Substitutions in a nanobody against a bacterial WYL domain-containing protein

The starting design is a 119-residue nanobody with no well-defined position on its target, a bacterial WYL domain-containing protein. All structures and binding changes here are computed predictions, not laboratory measurements.

Target sequence: MANHYEIFISAIHGMKQVKITFDSKEKGIIERICIPFDFGQSRRYKDGLDRFHFYDLDSPDGKHNLSILPEQLHGLEIIEIPFEPKDYVNWTPNWIVVRDWGLYS

Starting nanobody: QLQLQESGPGLVKPSETLSLTCTVSGGSVSSRYTAWGWIRQPPGKGLEWIGHIFPSGITKYEPSLENRVTISVDTSKNQFSLKLSSVTAADTAVYYCARLFTRGYFDHRGQGTLVTVSS

Computed backbone of the complex, before any changes:
Amino acid sequence: MANHYEIFISAIHGMKQVKITFDSKEKGIIERICIPFDFGQSRRYKDGLDRFHFYDLDSPDGKHNLSILPEQLHGLEIIEIPFEPKDYVNWTPNWIVVRDWGLYS
Amino acid sequence: QLQLQESGPGLVKPSETLSLTCTVSGGSVSSRYTAWGWIRQPPGKGLEWIGHIFPSGITKYEPSLENRVTISVDTSKNQFSLKLSSVTAADTAVYYCARLFTRGYFDHRGQGTLVTVSS
Repeated sequence: MANHYEIFISAIHGMKQVKITFDSKEKGIIERICIPFDFGQSRRYKDGLDRFHFYDLDSPDGKHNLSILPEQLHGLEIIEIPFEPKDYVNWTPNWIVVRDWGLYS
Repeated sequence: QLQLQESGPGLVKPSETLSLTCTVSGGSVSSRYTAWGWIRQPPGKGLEWIGHIFPSGITKYEPSLENRVTISVDTSKNQFSLKLSSVTAADTAVYYCARLFTRGYFDHRGQGTLVTVSS
């Protein structure tokens, strides 16, 4: 069985949306439909821990950046719905996980 | 079992071009979604990502090296290569070719080859 990291990497490479189930400290266990962005240390959190980084398509408050510790992530499924990087990446990215996203690699 | 082996001259004169080749066996350089890259370790320093290439031809390079580096793939020989132009003593390092997951993590690499820049 592939682990969450392998599924996450596959979704990045295939440009597919994902459904995640995770332990939100504020809301308990919730689900979100997301764009997978990256895996690595956060610029926001200074604890040196690696996180999964997503664009949260279901964000109720319009703050789309979602960063989840591996232990918070309870489920990760690829949805066979593609995305275009140009619709979500509006900066020059410096990705930790290598990928071929054309102009947005 | 995937194996990578660096080859090329161990001594390069200042201002010349450092040229290395990585031969891949037990796998294909054309393997989809695979990043092939070069990293180096200068004496007494940590590992430094130089850049990588995908089979599609898309490349990414360390910004400070970008204007001096070219990485390319030769699918007929199952190889990929590094050219680093206008070298100085600061480019002396052990050079590794690798299959990269991240710019800081590789799951396979060569044994490394020391390249010394000296007159």

Numbering runs sequentially along each chain, without an antibody scheme, and residues belong to the binder unless marked as the target's. Each mutant is made from and compared with the reference, the best design up to that point.

S31G+F101L removes a small side chain from CDR1 and trades a CDR3 aromatic ring for leucine; neither original residue has contacts we can trust. Predicted affinity improves over the start, and this mutant becomes the reference. The binder now takes a defined position, with the Leu101 backbone hydrogen-bonded to that of target Val98, while Gly31 makes no consistent contact. Leucine is thus the likelier contributor, though the pair does not isolate it.

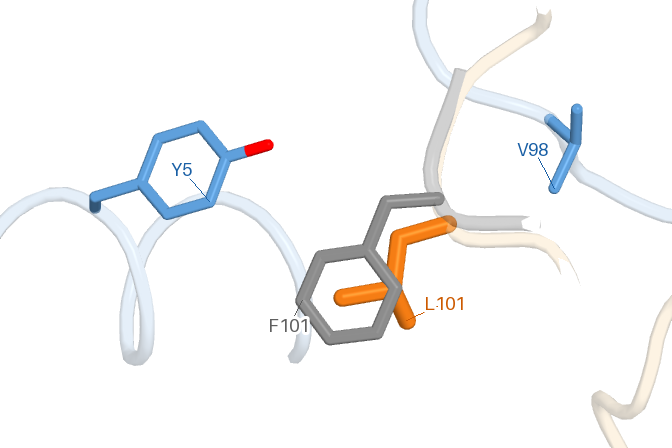
F101L near target Tyr5 and Val98, with the old side chain in gray, the new one in orange and target residues in blue. Throughout, dashed lines are the polar contacts of just the one model drawn; the text follows the consensus of the predictions, so the two can differ.

I58N+K60H+T102V alters Ile58, which lies against target Gly102; Lys60, which rests on target Ser105 and hydrogen-bonds to its backbone; and Thr102, which sits against target Ile96 and Val97. The combination leaves the predicted hold far looser than the reference's. The binder can no longer be placed reliably, and with both CDR2 and CDR3 disturbed, no single substitution can be blamed.

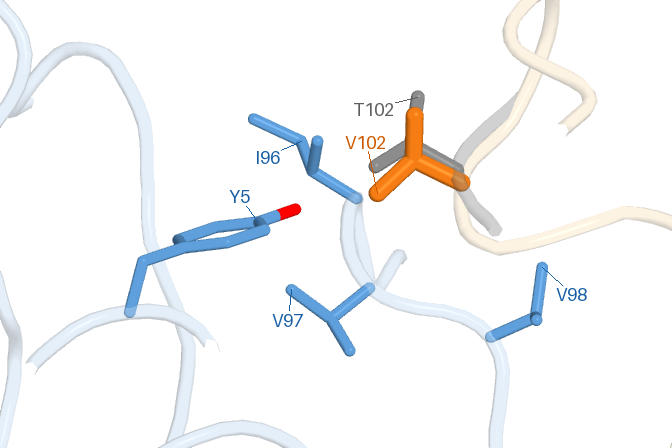
T102V beside target Tyr5, Ile96, Val97 and Val98.

H52I+L101K+R103F replaces His52, which touches target Val98, along with the backbone-bonded Leu101 and with Arg103, which hydrogen-bonds to target Asn94 and the backbone of target Trp95 and pairs its main chain with target Ile96. In silico, affinity declines steeply. No dependable binding mode remains, plausibly because the mutant removes arginine's hydrogen-bond donors while bringing a charge near a hydrophobic stretch of the target.

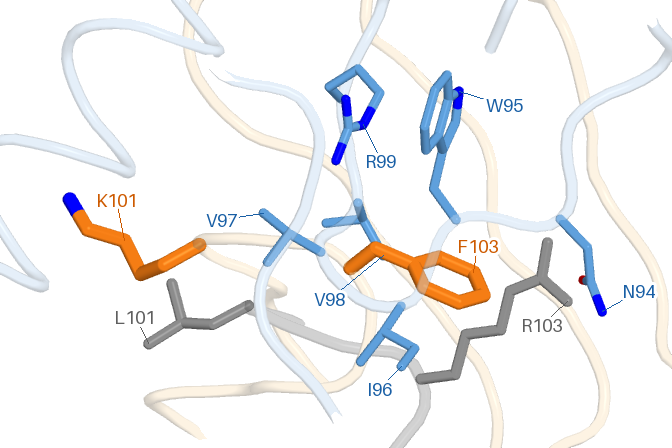
R103F and L101K, overlaid on the reference's pose, along target Asn94 to Arg99.

L100A trims a CDR3 leucine that only grazes target Val98. Incorporating it is predicted to reduce affinity greatly, and the binder loses its defined position. So slight a contact does not explain the loss; the leucine may instead support the shape of CDR3.

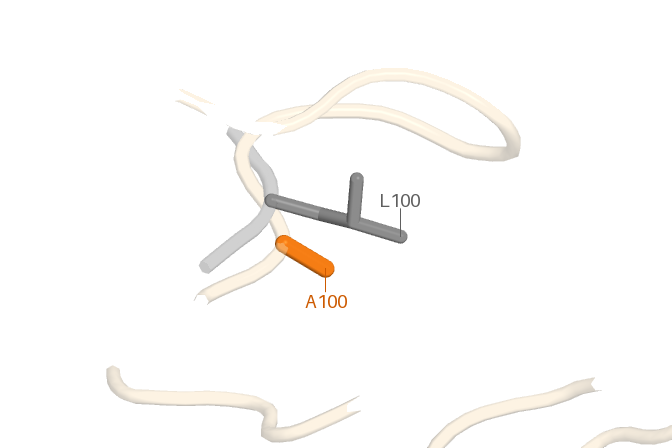
L100A, with no target residue close enough to be drawn.

G104Y puts an aromatic side chain on a CDR3 glycine that has no persistent contact with the target. The modelled grip tightens, and Tyr104 is carried into the new reference. The tyrosine lies against target Ile96, probably covering hydrophobic surface that glycine cannot reach.

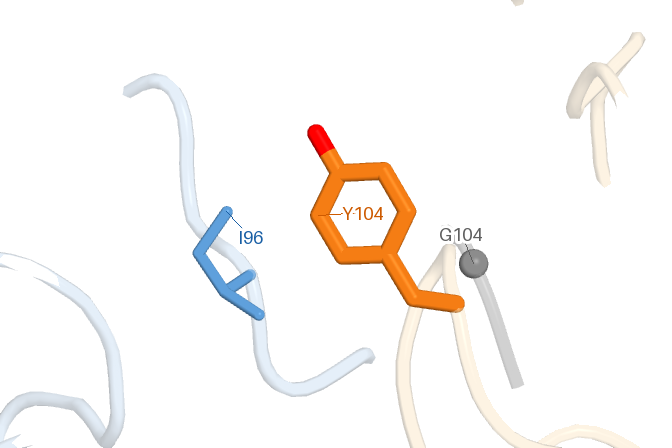
G104Y next to target Ile96.

S56R+R103Y+Y104T changes Ser56, which hydrogen-bonds to target Asp100, together with Arg103 and Tyr104, which between them engage target Asn94 to Ile96. Predicted affinity is much diminished, and the binder's placement becomes uncertain. Although arginine could in principle pair with the target's aspartate, it may be too long for serine's place, and the CDR3 substitutions could equally account for the loss.

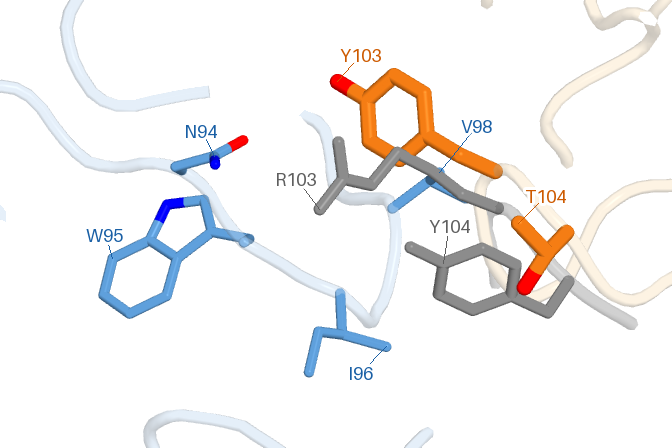
R103Y and Y104T with target Asn94, Trp95, Ile96 and Val98.

G31S+P55A+T59S restores the original serine in CDR1 and changes two CDR2 residues, all at positions without steady target contact. It leaves the predicted hold tighter, and all three pass into the reference. The new residues make no steady contact either, so the interface offers no explanation. An effect on loop conformation is possible, since position 55 lies between the contacting Phe54 and Ser56, but the credit cannot be divided.

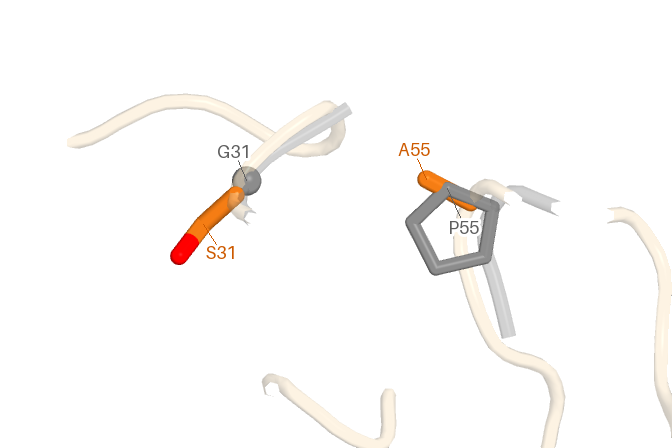
G31S and P55A, with no target residue near enough to show.

F54D puts aspartate in place of the CDR2 ring that lies across target Val98, Arg99 and Asp100. Computed affinity falls far below the reference's, and the complex has no settled arrangement. The likely cost is the loss of a broad packing surface, perhaps compounded by repulsion from target Asp100 despite the neighbouring arginine.

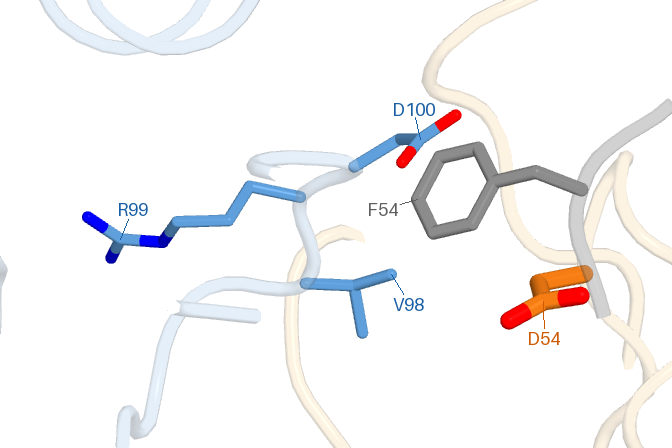
F54D beside target Val98, Arg99 and Asp100.

L100V+T102A+Y104R shortens Leu100, at the edge of target Val98, and Thr102, against target Ile96 and Val97, and replaces the tyrosine on target Ile96. These substitutions are expected to reduce affinity sharply. Val100 still brushes target Val98, but Ala102 keeps only target Ile96, and Arg104 finds no stable partner. Thinner coverage of this hydrophobic stretch is a reasonable explanation, though valine may also support the loop less well.

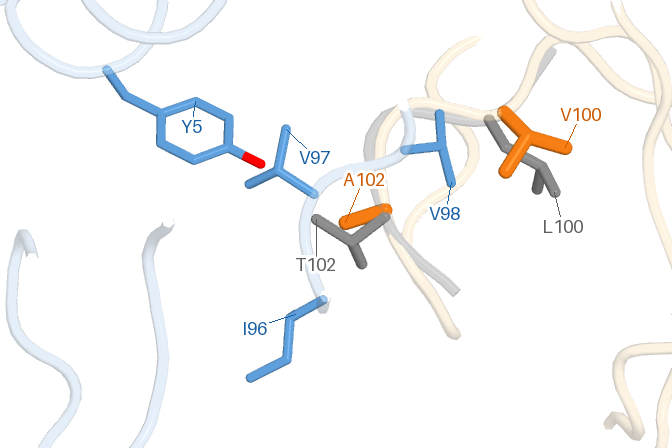
T102A and L100V with target Tyr5, Ile96, Val97 and Val98.

F54N+S56H+R103F replaces the ring spanning target Val98 to Asp100, the serine bonded to target Asp100, and the arginine bonded to target Asn94 and Trp95. The predicted grip loosens greatly. No reliable placement emerges, as might follow from disrupting packing and hydrogen bonds in CDR2 and CDR3 at once.

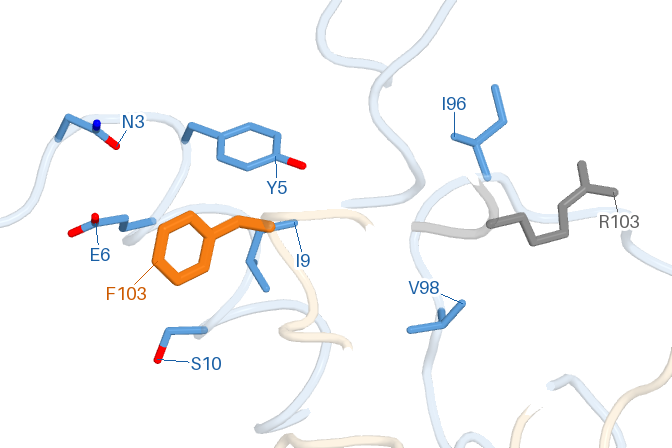
R103F, overlaid on the reference's pose, with target residues including Tyr5, Glu6, Ile9, Ile96 and Val98.

T102N exchanges the threonine against target Ile96 and Val97 for an amide side chain. Predicted affinity is diminished versus the reference. Asn102 keeps those contacts and even adds a hydrogen bond to target Tyr5, so the contacts alone do not explain the decline. Threonine's branched shape may better favor an extended backbone, and an amide is costly to strip of water.

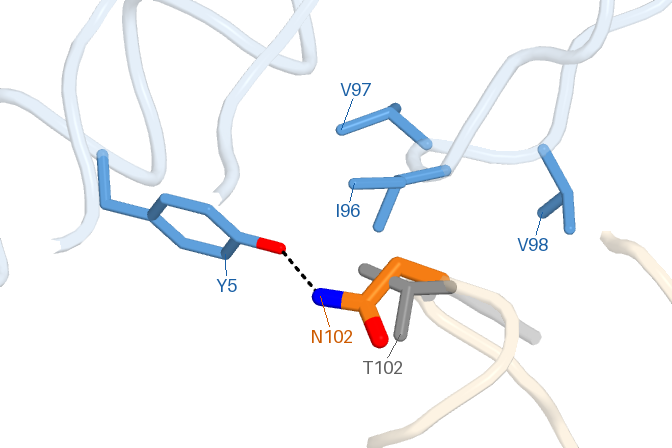
T102N among target Tyr5, Ile96, Val97 and Val98.

T102Y places a large ring at the same site on target Ile96 and Val97. It leaves the modelled hold much looser. Tyr102 still touches both, but Tyr104 loses its contact with target Ile96, which suggests that bulk here is accommodated at a neighbour's expense.

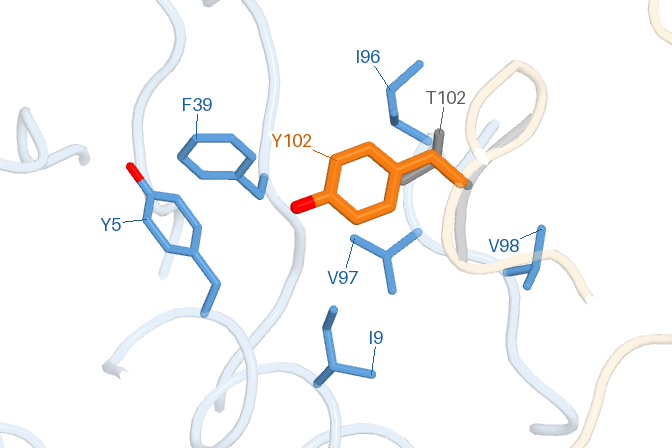
T102Y with target Tyr5, Ile9, Phe39 and Ile96 to Val98.

K60H, now on its own, replaces the lysine that rests on and hydrogen-bonds to target Ser105. In silico, affinity declines relative to the reference. His60 preserves both kinds of contact, so the difference may be electrostatic: that serine ends the target chain as modelled, and lysine would complement a terminal carboxylate better than a mostly neutral histidine.

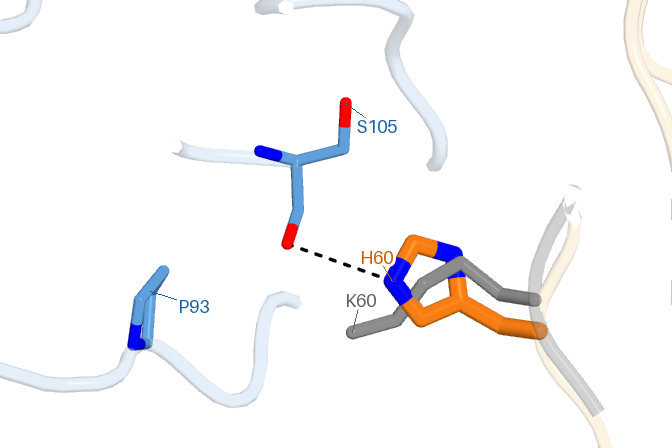
K60H near target Pro93 and Ser105.

Y33H+R103F changes the CDR1 tyrosine lying against His13, in a target helix, and the arginine that engages target Asn94 to Ile96. Incorporating the pair is predicted to reduce affinity. His33 stays against target His13 and gains a hydrogen bond to its backbone. Phe103 keeps the main-chain bond to target Ile96 and leans on that residue, but the bonds to target Asn94 and Trp95 disappear, as does the packing of Lys60 against target Ser105. These losses probably outweigh the gains, although neither substitution is isolated.

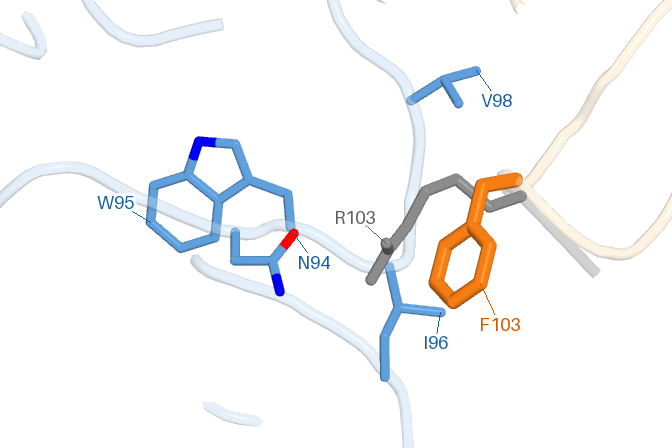
R103F beside target Asn94, Trp95, Ile96 and Val98.

Y33F+L100A+T102G removes the hydroxyl from the ring on target His13, trims the leucine skimming target Val98, and deletes the side chain against target Ile96 and Val97. The computed grip is far looser, with no well-defined complex. L100A does this alone in an earlier background, so it may suffice here, and glycine could slacken CDR3 further.

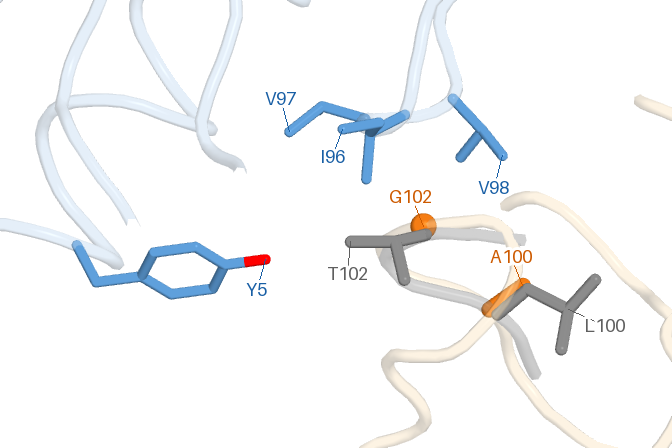
T102G and L100A with target Tyr5, Ile96, Val97 and Val98.

Y33N+L101F shrinks the residue against target His13 and returns phenylalanine to the position whose backbone pairs with target Val98. Predicted affinity is lower than the reference's. Both contacts survive, leaving the cause unclear. Asparagine may cover the target histidine less well, and a preference for leucine at 101 would agree with S31G+F101L.

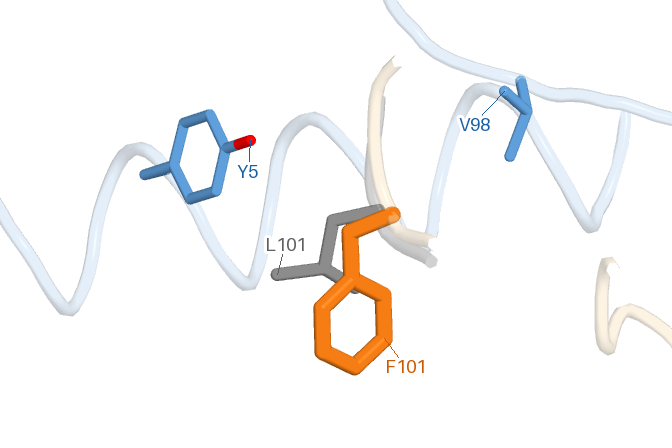
L101F near target Tyr5 and Val98.

L101D+T102G changes adjacent residues that run along target Ile96 to Val98. It leaves the predicted hold far looser, and the binder has no clear seat on the target. A carboxylate beside hydrophobic residues and a flexible glycine could each destabilize the main-chain pairing.

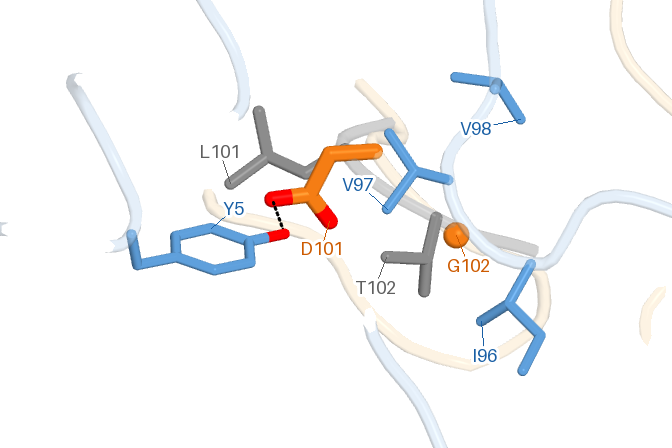
T102G and L101D beside target Tyr5, Ile96, Val97 and Val98.

Y33F alone takes the hydroxyl off the tyrosine against target His13. In silico, affinity is about on par with the reference, which keeps its tyrosine. Phe33 makes the same contact, suggesting that the hydroxyl contributes little.

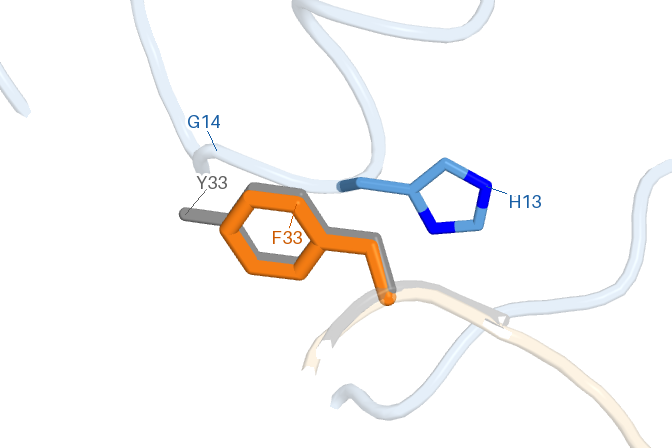
Y33F next to target His13 and Gly14.

The best design overall is the reference established by G31S+P55A+T59S. With Ser31 restored, it differs from the start by P55A+T59S+F101L+G104Y. It is predicted to bind far better than the start, though confidence in its interface is only moderate.

Final nanobody: QLQLQESGPGLVKPSETLSLTCTVSGGSVSSRYTAWGWIRQPPGKGLEWIGHIFASGISKYEPSLENRVTISVDTSKNQFSLKLSSVTAADTAVYYCARLLTRYYFDHRGQGTLVTVSS

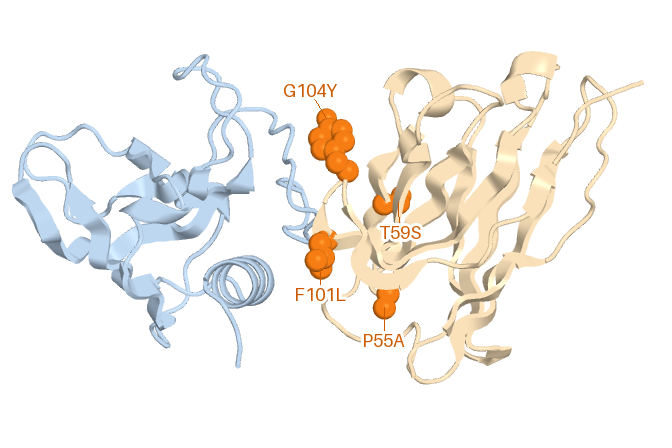
The whole final complex, with the target in pale blue, the binder in pale orange and the side chains that differ from the start as orange spheres.

The predictions favor a binder that follows the target's C-terminal loop from Asn94 to Ser105. In CDR3, the backbones of binder positions 101 and 103 pair with target Val98 and Ile96, respectively. Single substitutions support leucine at 100, probably for loop shape, a compact threonine at 102, and tyrosine at 104 to cover target Ile96. Leucine at 101 and a hydrogen-bonding arginine at 103 are also favored, on the evidence of combined substitutions only.

Outside CDR3, the predictions favor an aromatic ring at 54 across target Val98 to Asp100, lysine at 60 by the target's terminus, and either tyrosine or phenylalanine at 33 against target His13. Ala35 and His52 also meet target Val98, Ser56 hydrogen-bonds to target Asp100, and Ile58 touches target Asp100 and Gly102, though none is tested alone. The changes to avoid are an acid at 54, truncation at 100, bulk at 102 and, less certainly, charge at 101 or a very small residue at 102. An added hydrogen bond is not by itself a sign of better predicted binding.